Side-chain changes in a nanobody designed against a plant leucine-rich repeat protein

The target, a leucine-rich repeat-containing N-terminal plant-type domain-containing protein from Maleae (possibly a single domain of it): MTTRLDAAILPRNETDRLALLDFKDRITQDPLNVMSSWNDSTDFCSWVGVTCNPSTKKVSILKLNSRELAGSIPASIGNLTYLTAINLTNNDFHGEIPQEIGRLRSLQYLNLSGNSFRGKLPANISHCMELSVLDVSSNELIGSIPNEFSSLLKLTYLWLARNNLTGSIPKWI

The starting binder, a nanobody of 115 residues: QVQLVESGGALVQPGGSLRLSCAASGFEDDPPLFRWYRQAPGKEREWVAGMYTRDGSTSYEDSVKGRFTISRDDARNTVYLQMNSLKPEDTAVYYCNVFGEIDYWGQGTQVTVSS

The two are predicted to dock like this:
Amino acid sequence: MTTRLDAAILPRNETDRLALLDFKDRITQDPLNVMSSWNDSTDFCSWVGVTCNPSTKKVSILKLNSRELAGSIPASIGNLTYLTAINLTNNDFHGEIPQEIGRLRSLQYLNLSGNSFRGKLPANISHCMELSVLDVSSNELIGSIPNEFSSLLKLTYLWLARNNLTGSIPKWI
Amino acid sequence: QVQLVESGGALVQPGGSLRLSCAASGFEDDPPLFRWYRQAPGKEREWVAGMYTRDGSTSYEDSVKGRFTISRDDARNTVYLQMNSLKPEDTAVYYCNVFGEIDYWGQGTQVTVSS
Repeated sequence: MTTRLDAAILPRNETDRLALLDFKDRITQDPLNVMSSWNDSTDFCSWVGVTCNPSTKKVSILKLNSRELAGSIPASIGNLTYLTAINLTNNDFHGEIPQEIGRLRSLQYLNLSGNSFRGKLPANISHCMELSVLDVSSNELIGSIPNEFSSLLKLTYLWLARNNLTGSIPKWI
Repeated sequence: QVQLVESGGALVQPGGSLRLSCAASGFEDDPPLFRWYRQAPGKEREWVAGMYTRDGSTSYEDSVKGRFTISRDDARNTVYLQMNSLKPEDTAVYYCNVFGEIDYWGQGTQVTVSS
């Protein structure tokens, strides 16, 4: 007998697996067949682009740069709470950057450059207090740079060029 | 896989000069930052110099400003630290660092400034 379980009852490593499967479900083009490694016959810590902390087995790095992928980032990215790095550079990702990235309190490195992301930079990125690198250059982002980013005291690399951003460049840049 | 190999550490007299090299390989993308750190005996590792890869701009710890210069030879994929007017306080193991998705570190090279 098979019983459907809510995500809140599942083990914490299953939370990570489900969030990664949501990410895979949002991939609309994968000409290099990169996502084929993301399957039930392998441990998710061995999936292409996925690195886990070796002691906790929680996902720490999602790196799929230059894979010719198209898709969008699901809100469930915010459930990968042990993420320290996201690199999706040079793909054809679209849609908005989800505000749920702000749930990633350990995030140090966010590189989404060279995609087709649109909408505003989420102010909630300011909740990633460990963030040292933010690169969203070469996208279709609009609006102004959130004033909340001044609270990112560890930010040492900020690259926003080649977007449709408006307003003044903040002094703290 | 990413590898950083430092070289050029030596024993030099005060007032002397030394150039450290860091051969960097295995990067898929240009990392955002190259950095040099140093660790003197009994002390914490401290930042010395950094270079942003997108525009080549550099920054230095106050005690080395005007004496040390970080530079890069992209053709050789090598990062340098030119150290001039060396002082005994500069004695340390010097580490090359690349800041990316994780911190990558070399094994270090010993610099000793002594008469």

Numbering runs sequentially along each chain and follows no antibody scheme. All structures and outcomes here are model predictions, untested by experiment.

The site lay across the target's strands and adjoining loops. At one end, the target presented K63, N65 and N87 beside I61 and A85. Its Y109 and V133 occupied the middle, and D135, S137, Y157 and W159 lay toward the other end.

In the starting binder, E28 and D29 of CDR1 hydrogen-bonded to target N65, while P32 rested against target Y109, V133 and Y157. From CDR2, Y52 hydrogen-bonded to the backbone of target T156, and R54 paired with target D135. From CDR3, F99 lay against target S132 and V133, E101 paired with target K63, and I102 touched target I61. Each mutant was made from, and compared with, the best design up to that point, called the baseline.

1. Changing E to Q at position 101 sharply reduced predicted binding. In the baseline, this CDR3 glutamate formed a salt bridge with target K63, hydrogen-bonded to N87 and lay against A85 and Y109. The mutant could not be placed reliably on the target. Glutamine keeps nearly the same shape and can still hydrogen-bond, so the missing negative charge was the likely cause.

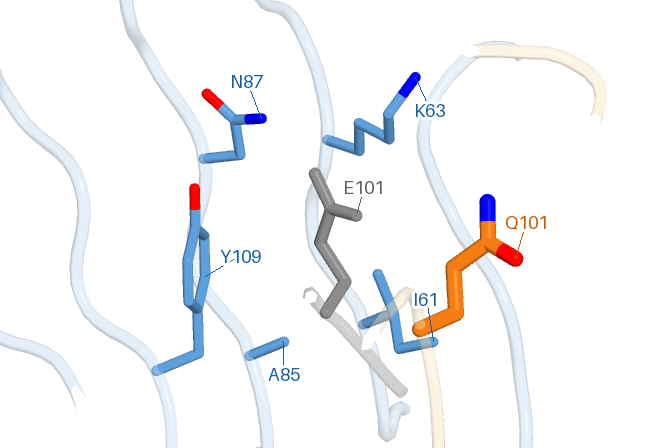
E to Q at binder position 101, with the old side chain in gray, the new one in orange and target I61, K63, A85, N87 and Y109 in blue. Dashes in these pictures mark polar contacts in a single prediction; the text follows the consensus of the predictions, so the two can differ.

2. With D to T at position 29 and E to I at position 101, the mutant ranked far worse. Its pose was too uncertain to show new contacts. Threonine removed the CDR1 carboxylate that had bonded to target N65, and isoleucine offered neither a charge for target K63 nor a polar group for N87. Their separate costs could not be told apart.

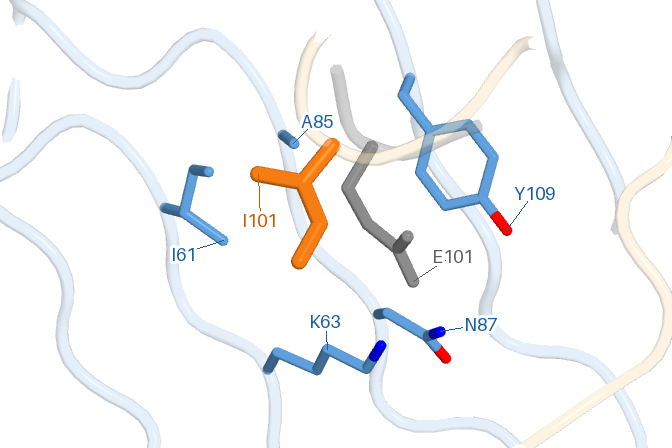
E to I at binder position 101, laid onto the earlier design's pose, near target K63, A85, N87 and Y109.

3. Changing L to Y at position 33, in CDR1, left predicted binding essentially unchanged. The leucine had only grazed target T156, whereas the tyrosine packed against Y157 and hydrogen-bonded to W159. The binder also shifted: its D29 gained a salt bridge to target K63, and its Y52 and F99 reached target W159 and Y157, respectively. Meanwhile, binder P32 left target V133 and Y157, and binder R54 lost its hydrogen bond to Y157. Gains and losses apparently cancelled, and the starting design remained the baseline.

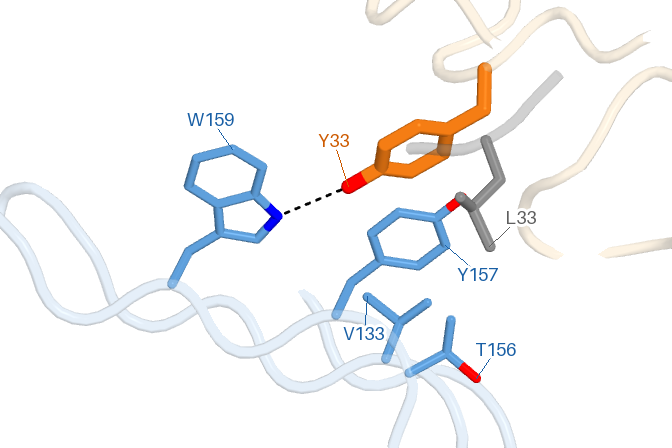
L to Y at binder position 33, beside target V133, T156, Y157 and W159.

4. The mutant combining D to Y at position 29 with D to S at position 55 came out behind in the prediction. Binder D29 had bonded to target N65, while D55, in CDR2, had only brushed target W159. No dependable pose emerged. A bulky, neutral ring may have been a poor substitute for the aspartate at 29, but the serine could also have contributed.

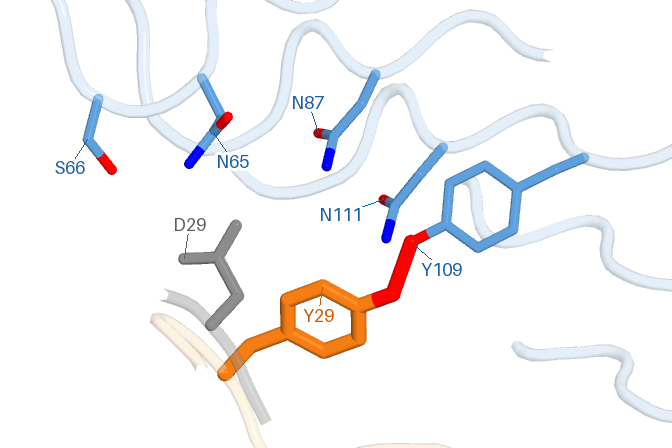
D to Y at binder position 29, near target N65, S66, N87, Y109 and N111.

5. Computed binding fell steeply with D to G at position 29 alone, and again the binder had no well-defined placement. Glycine has no side chain to bond to target N65, and it also frees the backbone. The lost polar contact, a looser CDR1 or both could have been responsible.

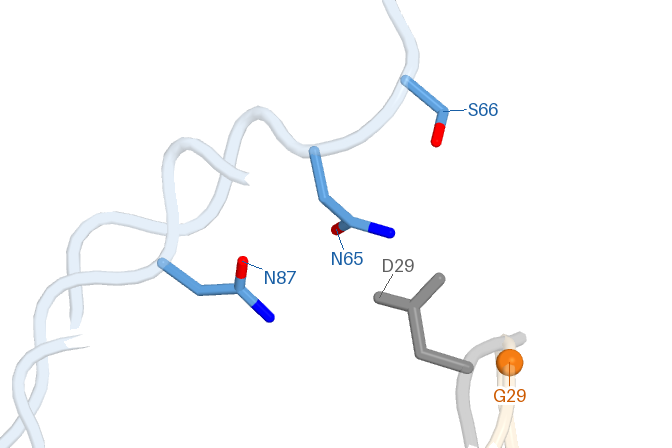
D to G at binder position 29, beside target N65, S66 and N87.

6. Changing F to R at position 99, in CDR3, made the nanobody more likely to bind, by the model. The phenylalanine had rested against target S132 and V133. Arginine kept the V133 contact and added a hydrogen bond to the backbone of target Q108. Its long chain with a polar tip probably suited this meeting of a hydrophobic residue and a polar loop. This mutant became the baseline.

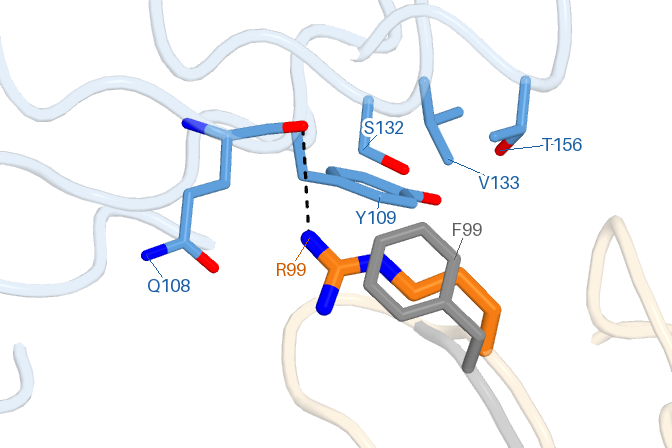
F to R at binder position 99, among target Q108, Y109, S132, V133 and T156.

7. Together, D to R at position 55 and E to D at position 101 greatly reduced predicted binding. In the baseline, binder D55 lay against target W159, and E101 still engaged target K63 and N87. The mutant gave no trustworthy pose. Aspartate keeps the charge but is one carbon shorter, so it may have failed to reach those partners. The charge reversal at 55, next to binder R54, was another possible cause.

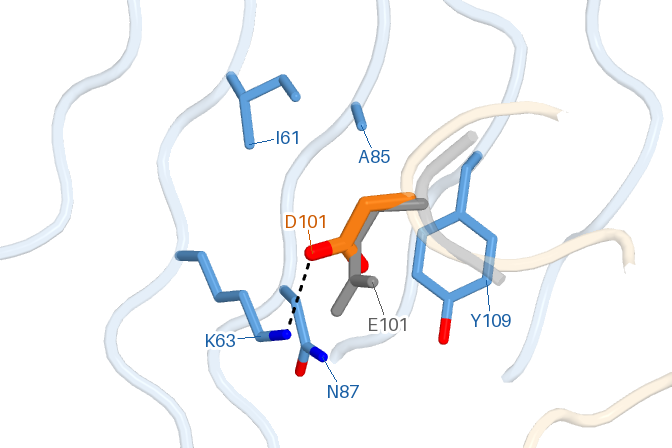
E to D at binder position 101, near target I61, K63, A85, N87 and Y109.

8. Computed binding went up with E to D at position 28 and F to M at position 34, both in CDR1. By this stage, binder E28 only skimmed target K63 and N65, but the shorter aspartate formed a salt bridge with K63. Neither residue at 34 touched the target consistently. Elsewhere, binder D29 gained a hydrogen bond to target N87, L33 settled against target Y157, and R99 bonded further to target Q108. The salt bridge was a plausible source of the gain, although methionine might have helped by adjusting the loop. Both changes entered the baseline.

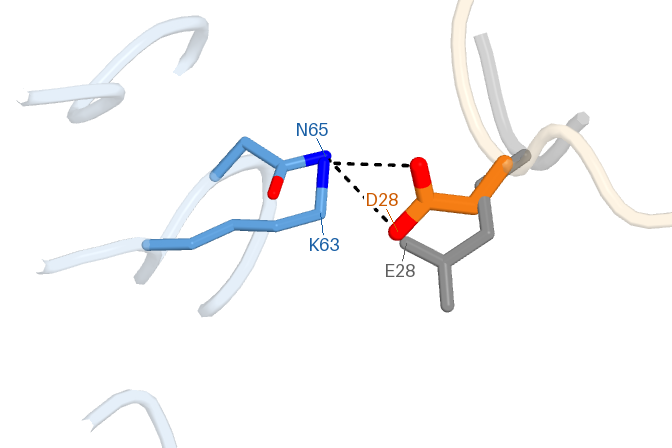
E to D at binder position 28, beside target K63 and N65.

9. The mutant with E to M at position 101 ranked far worse. Methionine occupied much the same space, packing against target I61, K63, A85 and Y109, and binder L33 gained contact with target T156. However, the salt bridge to K63 and the hydrogen bond to N87 were gone. Filling the space apparently could not replace the carboxylate, consistent with the glutamine result.

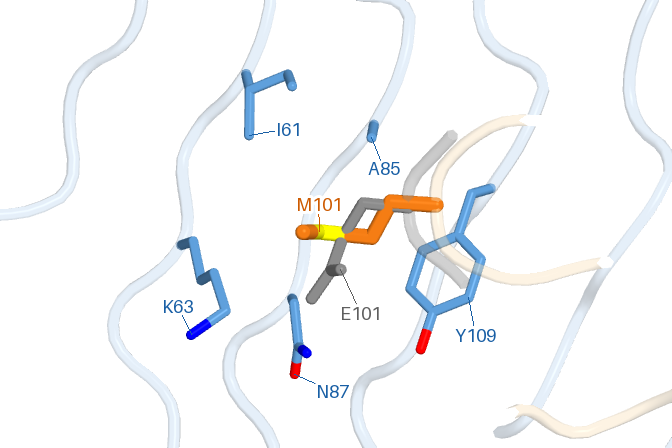
E to M at binder position 101, among target I61, K63, A85, N87 and Y109.

10. Changing D to L at position 29 and G to S at position 100 left the nanobody less likely to bind, by the model. Leucine gave up the hydrogen bond to target N87 and found no lasting contact. The CDR3 serine only grazed target N87 and Y109, much as glycine had grazed Y109. Binder D28 lost its salt bridge to target K63, and R99 traded its bonds to target Q108 for bonding to S132. The disturbance thus involved both loops and could not be assigned to either change.

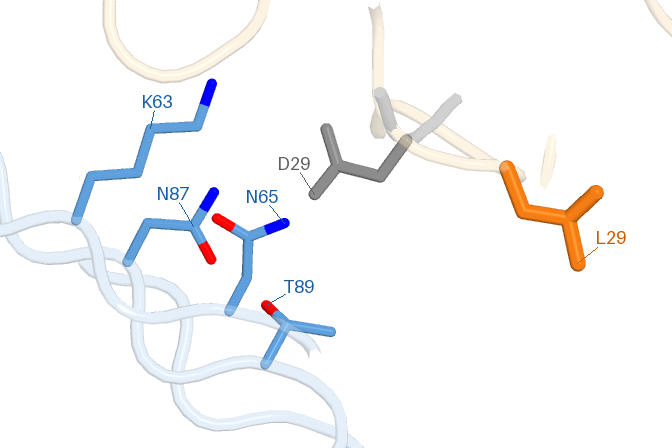
D to L at binder position 29, near target K63, N65, N87 and T89.

11. Predicted binding was reduced by P to G at position 32. The proline ring had nestled against target Y109, V133 and Y157, whereas glycine made only faint contact with Y157. Binder D29 moved from target N87 to S66 and N90, D28 lost its salt bridge, and R99 lost its bond to the backbone of target Q108. Proline probably both covered the hydrophobic middle of the site and held CDR1 in shape.

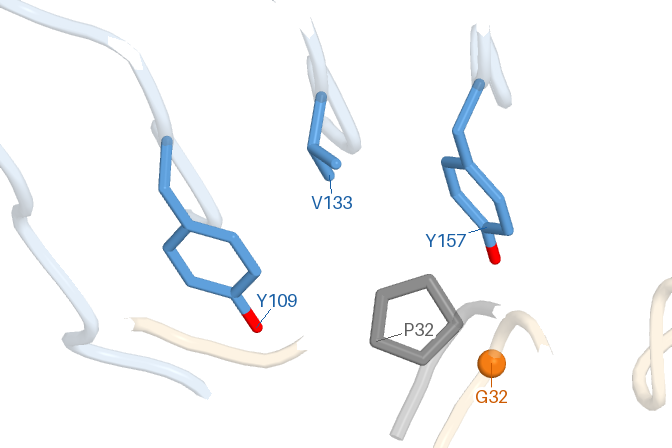
P to G at binder position 32, against target Y109, V133 and Y157.

12. With E to S at position 101, the mutant came out far behind in the prediction, and its position on the target was unresolved. Serine is short and neutral, so it could not replace the salt bridge to target K63 and presumably offered little packing against A85 and Y109.

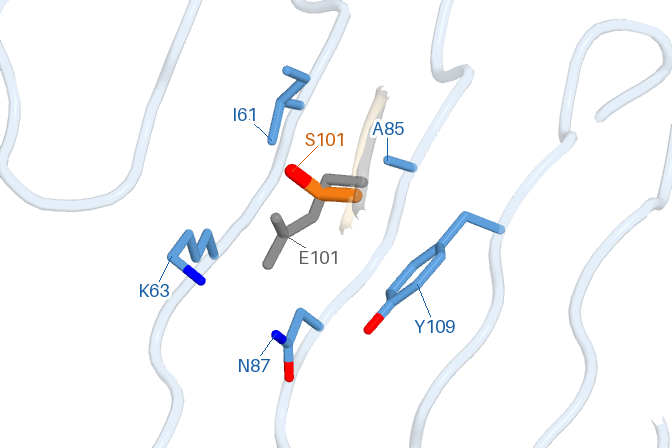
E to S at binder position 101, laid onto the earlier design's pose, near target K63, A85, N87 and Y109.

13. Computed binding dropped heavily with R to Y at position 54 and R to L at position 99. Tyrosine still packed against target Y157 and W159, but lacked the arginine's salt bridge to D135 and hydrogen bonds to S137 and Y157. Leucine likewise kept contact with target V133 while losing the bonds to Q108. Binder D29, L33 and D55 also lost contacts. Both changes preserved packing and removed polar interactions, which suggested that packing was insufficient, without showing which change cost more.

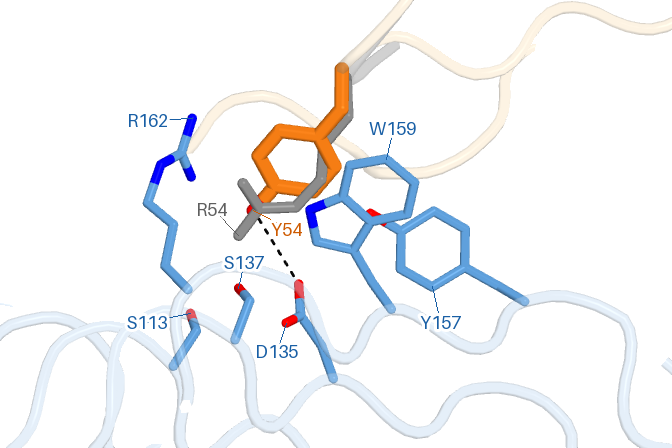
R to Y at binder position 54, among target S113, D135, S137, Y157 and W159.

14. Changing R to N at position 54 alone made the nanobody far less likely to bind, by the model, and left no credible pose. Asparagine can hydrogen-bond, but it has neither the charge to pair with target D135 nor the length to lie along Y157 and W159. This supported an important role for the CDR2 arginine in its own right.

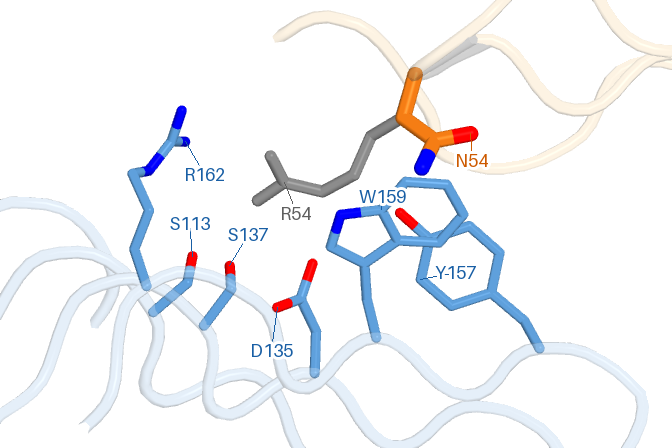
R to N at binder position 54, laid onto the earlier design's pose, near target D135, S137, Y157 and W159.

15. Changing D to E at position 29 improved predicted binding. The aspartate had hydrogen-bonded to target N87. Glutamate kept that bond, reached N65 as well and formed a salt bridge with K63. The extra carbon probably let the same charged group sit better among these polar residues. This mutant became the baseline.

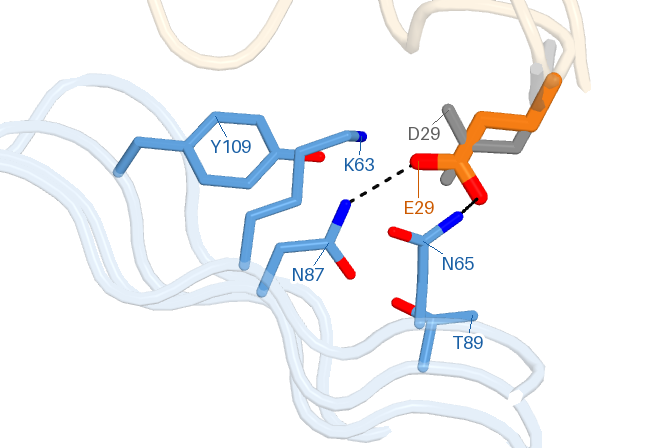
D to E at binder position 29, among target K63, N65, N87, T89 and Y109.

That mutant was the best design overall, ranking far better than the start, with a confidently predicted interface. It carried E to D at position 28, D to E at position 29, F to M at position 34 and F to R at position 99.

The final sequence: QVQLVESGGALVQPGGSLRLSCAASGFDEDPPLMRWYRQAPGKEREWVAGMYTRDGSTSYEDSVKGRFTISRDDARNTVYLQMNSLKPEDTAVYYCNVRGEIDYWGQGTQVTVSS

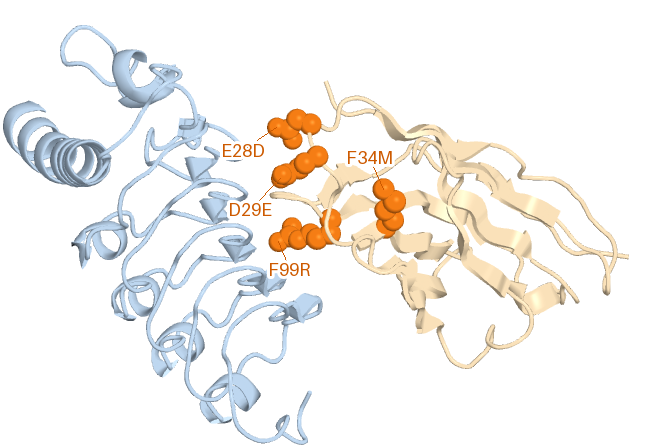
The whole final complex, with the target in pale blue, the binder in pale orange and the side chains that differ from the start as orange spheres.

Against this target, the predictions favored acidic side chains around target K63 and its neighboring asparagines. Binder position 101 needed glutamate, since every mutant that replaced it ranked far worse. Position 29 did best with glutamate too, and aspartate at 28 joined the same cluster, although it was only tried alongside methionine at 34. At the other end, the predictions favored arginine at binder position 54, paired with target D135 and lying against W159. In between, they favored proline at 32 over the hydrophobic patch, and arginine at 99 touching target V133 while bonding to Q108.

The predictions argued against neutral replacements for these charged residues, even ones that still packed well, and against glycine at 29 or 32. A larger aromatic side chain at 33 brought no net predicted benefit, as its new contacts came with losses elsewhere.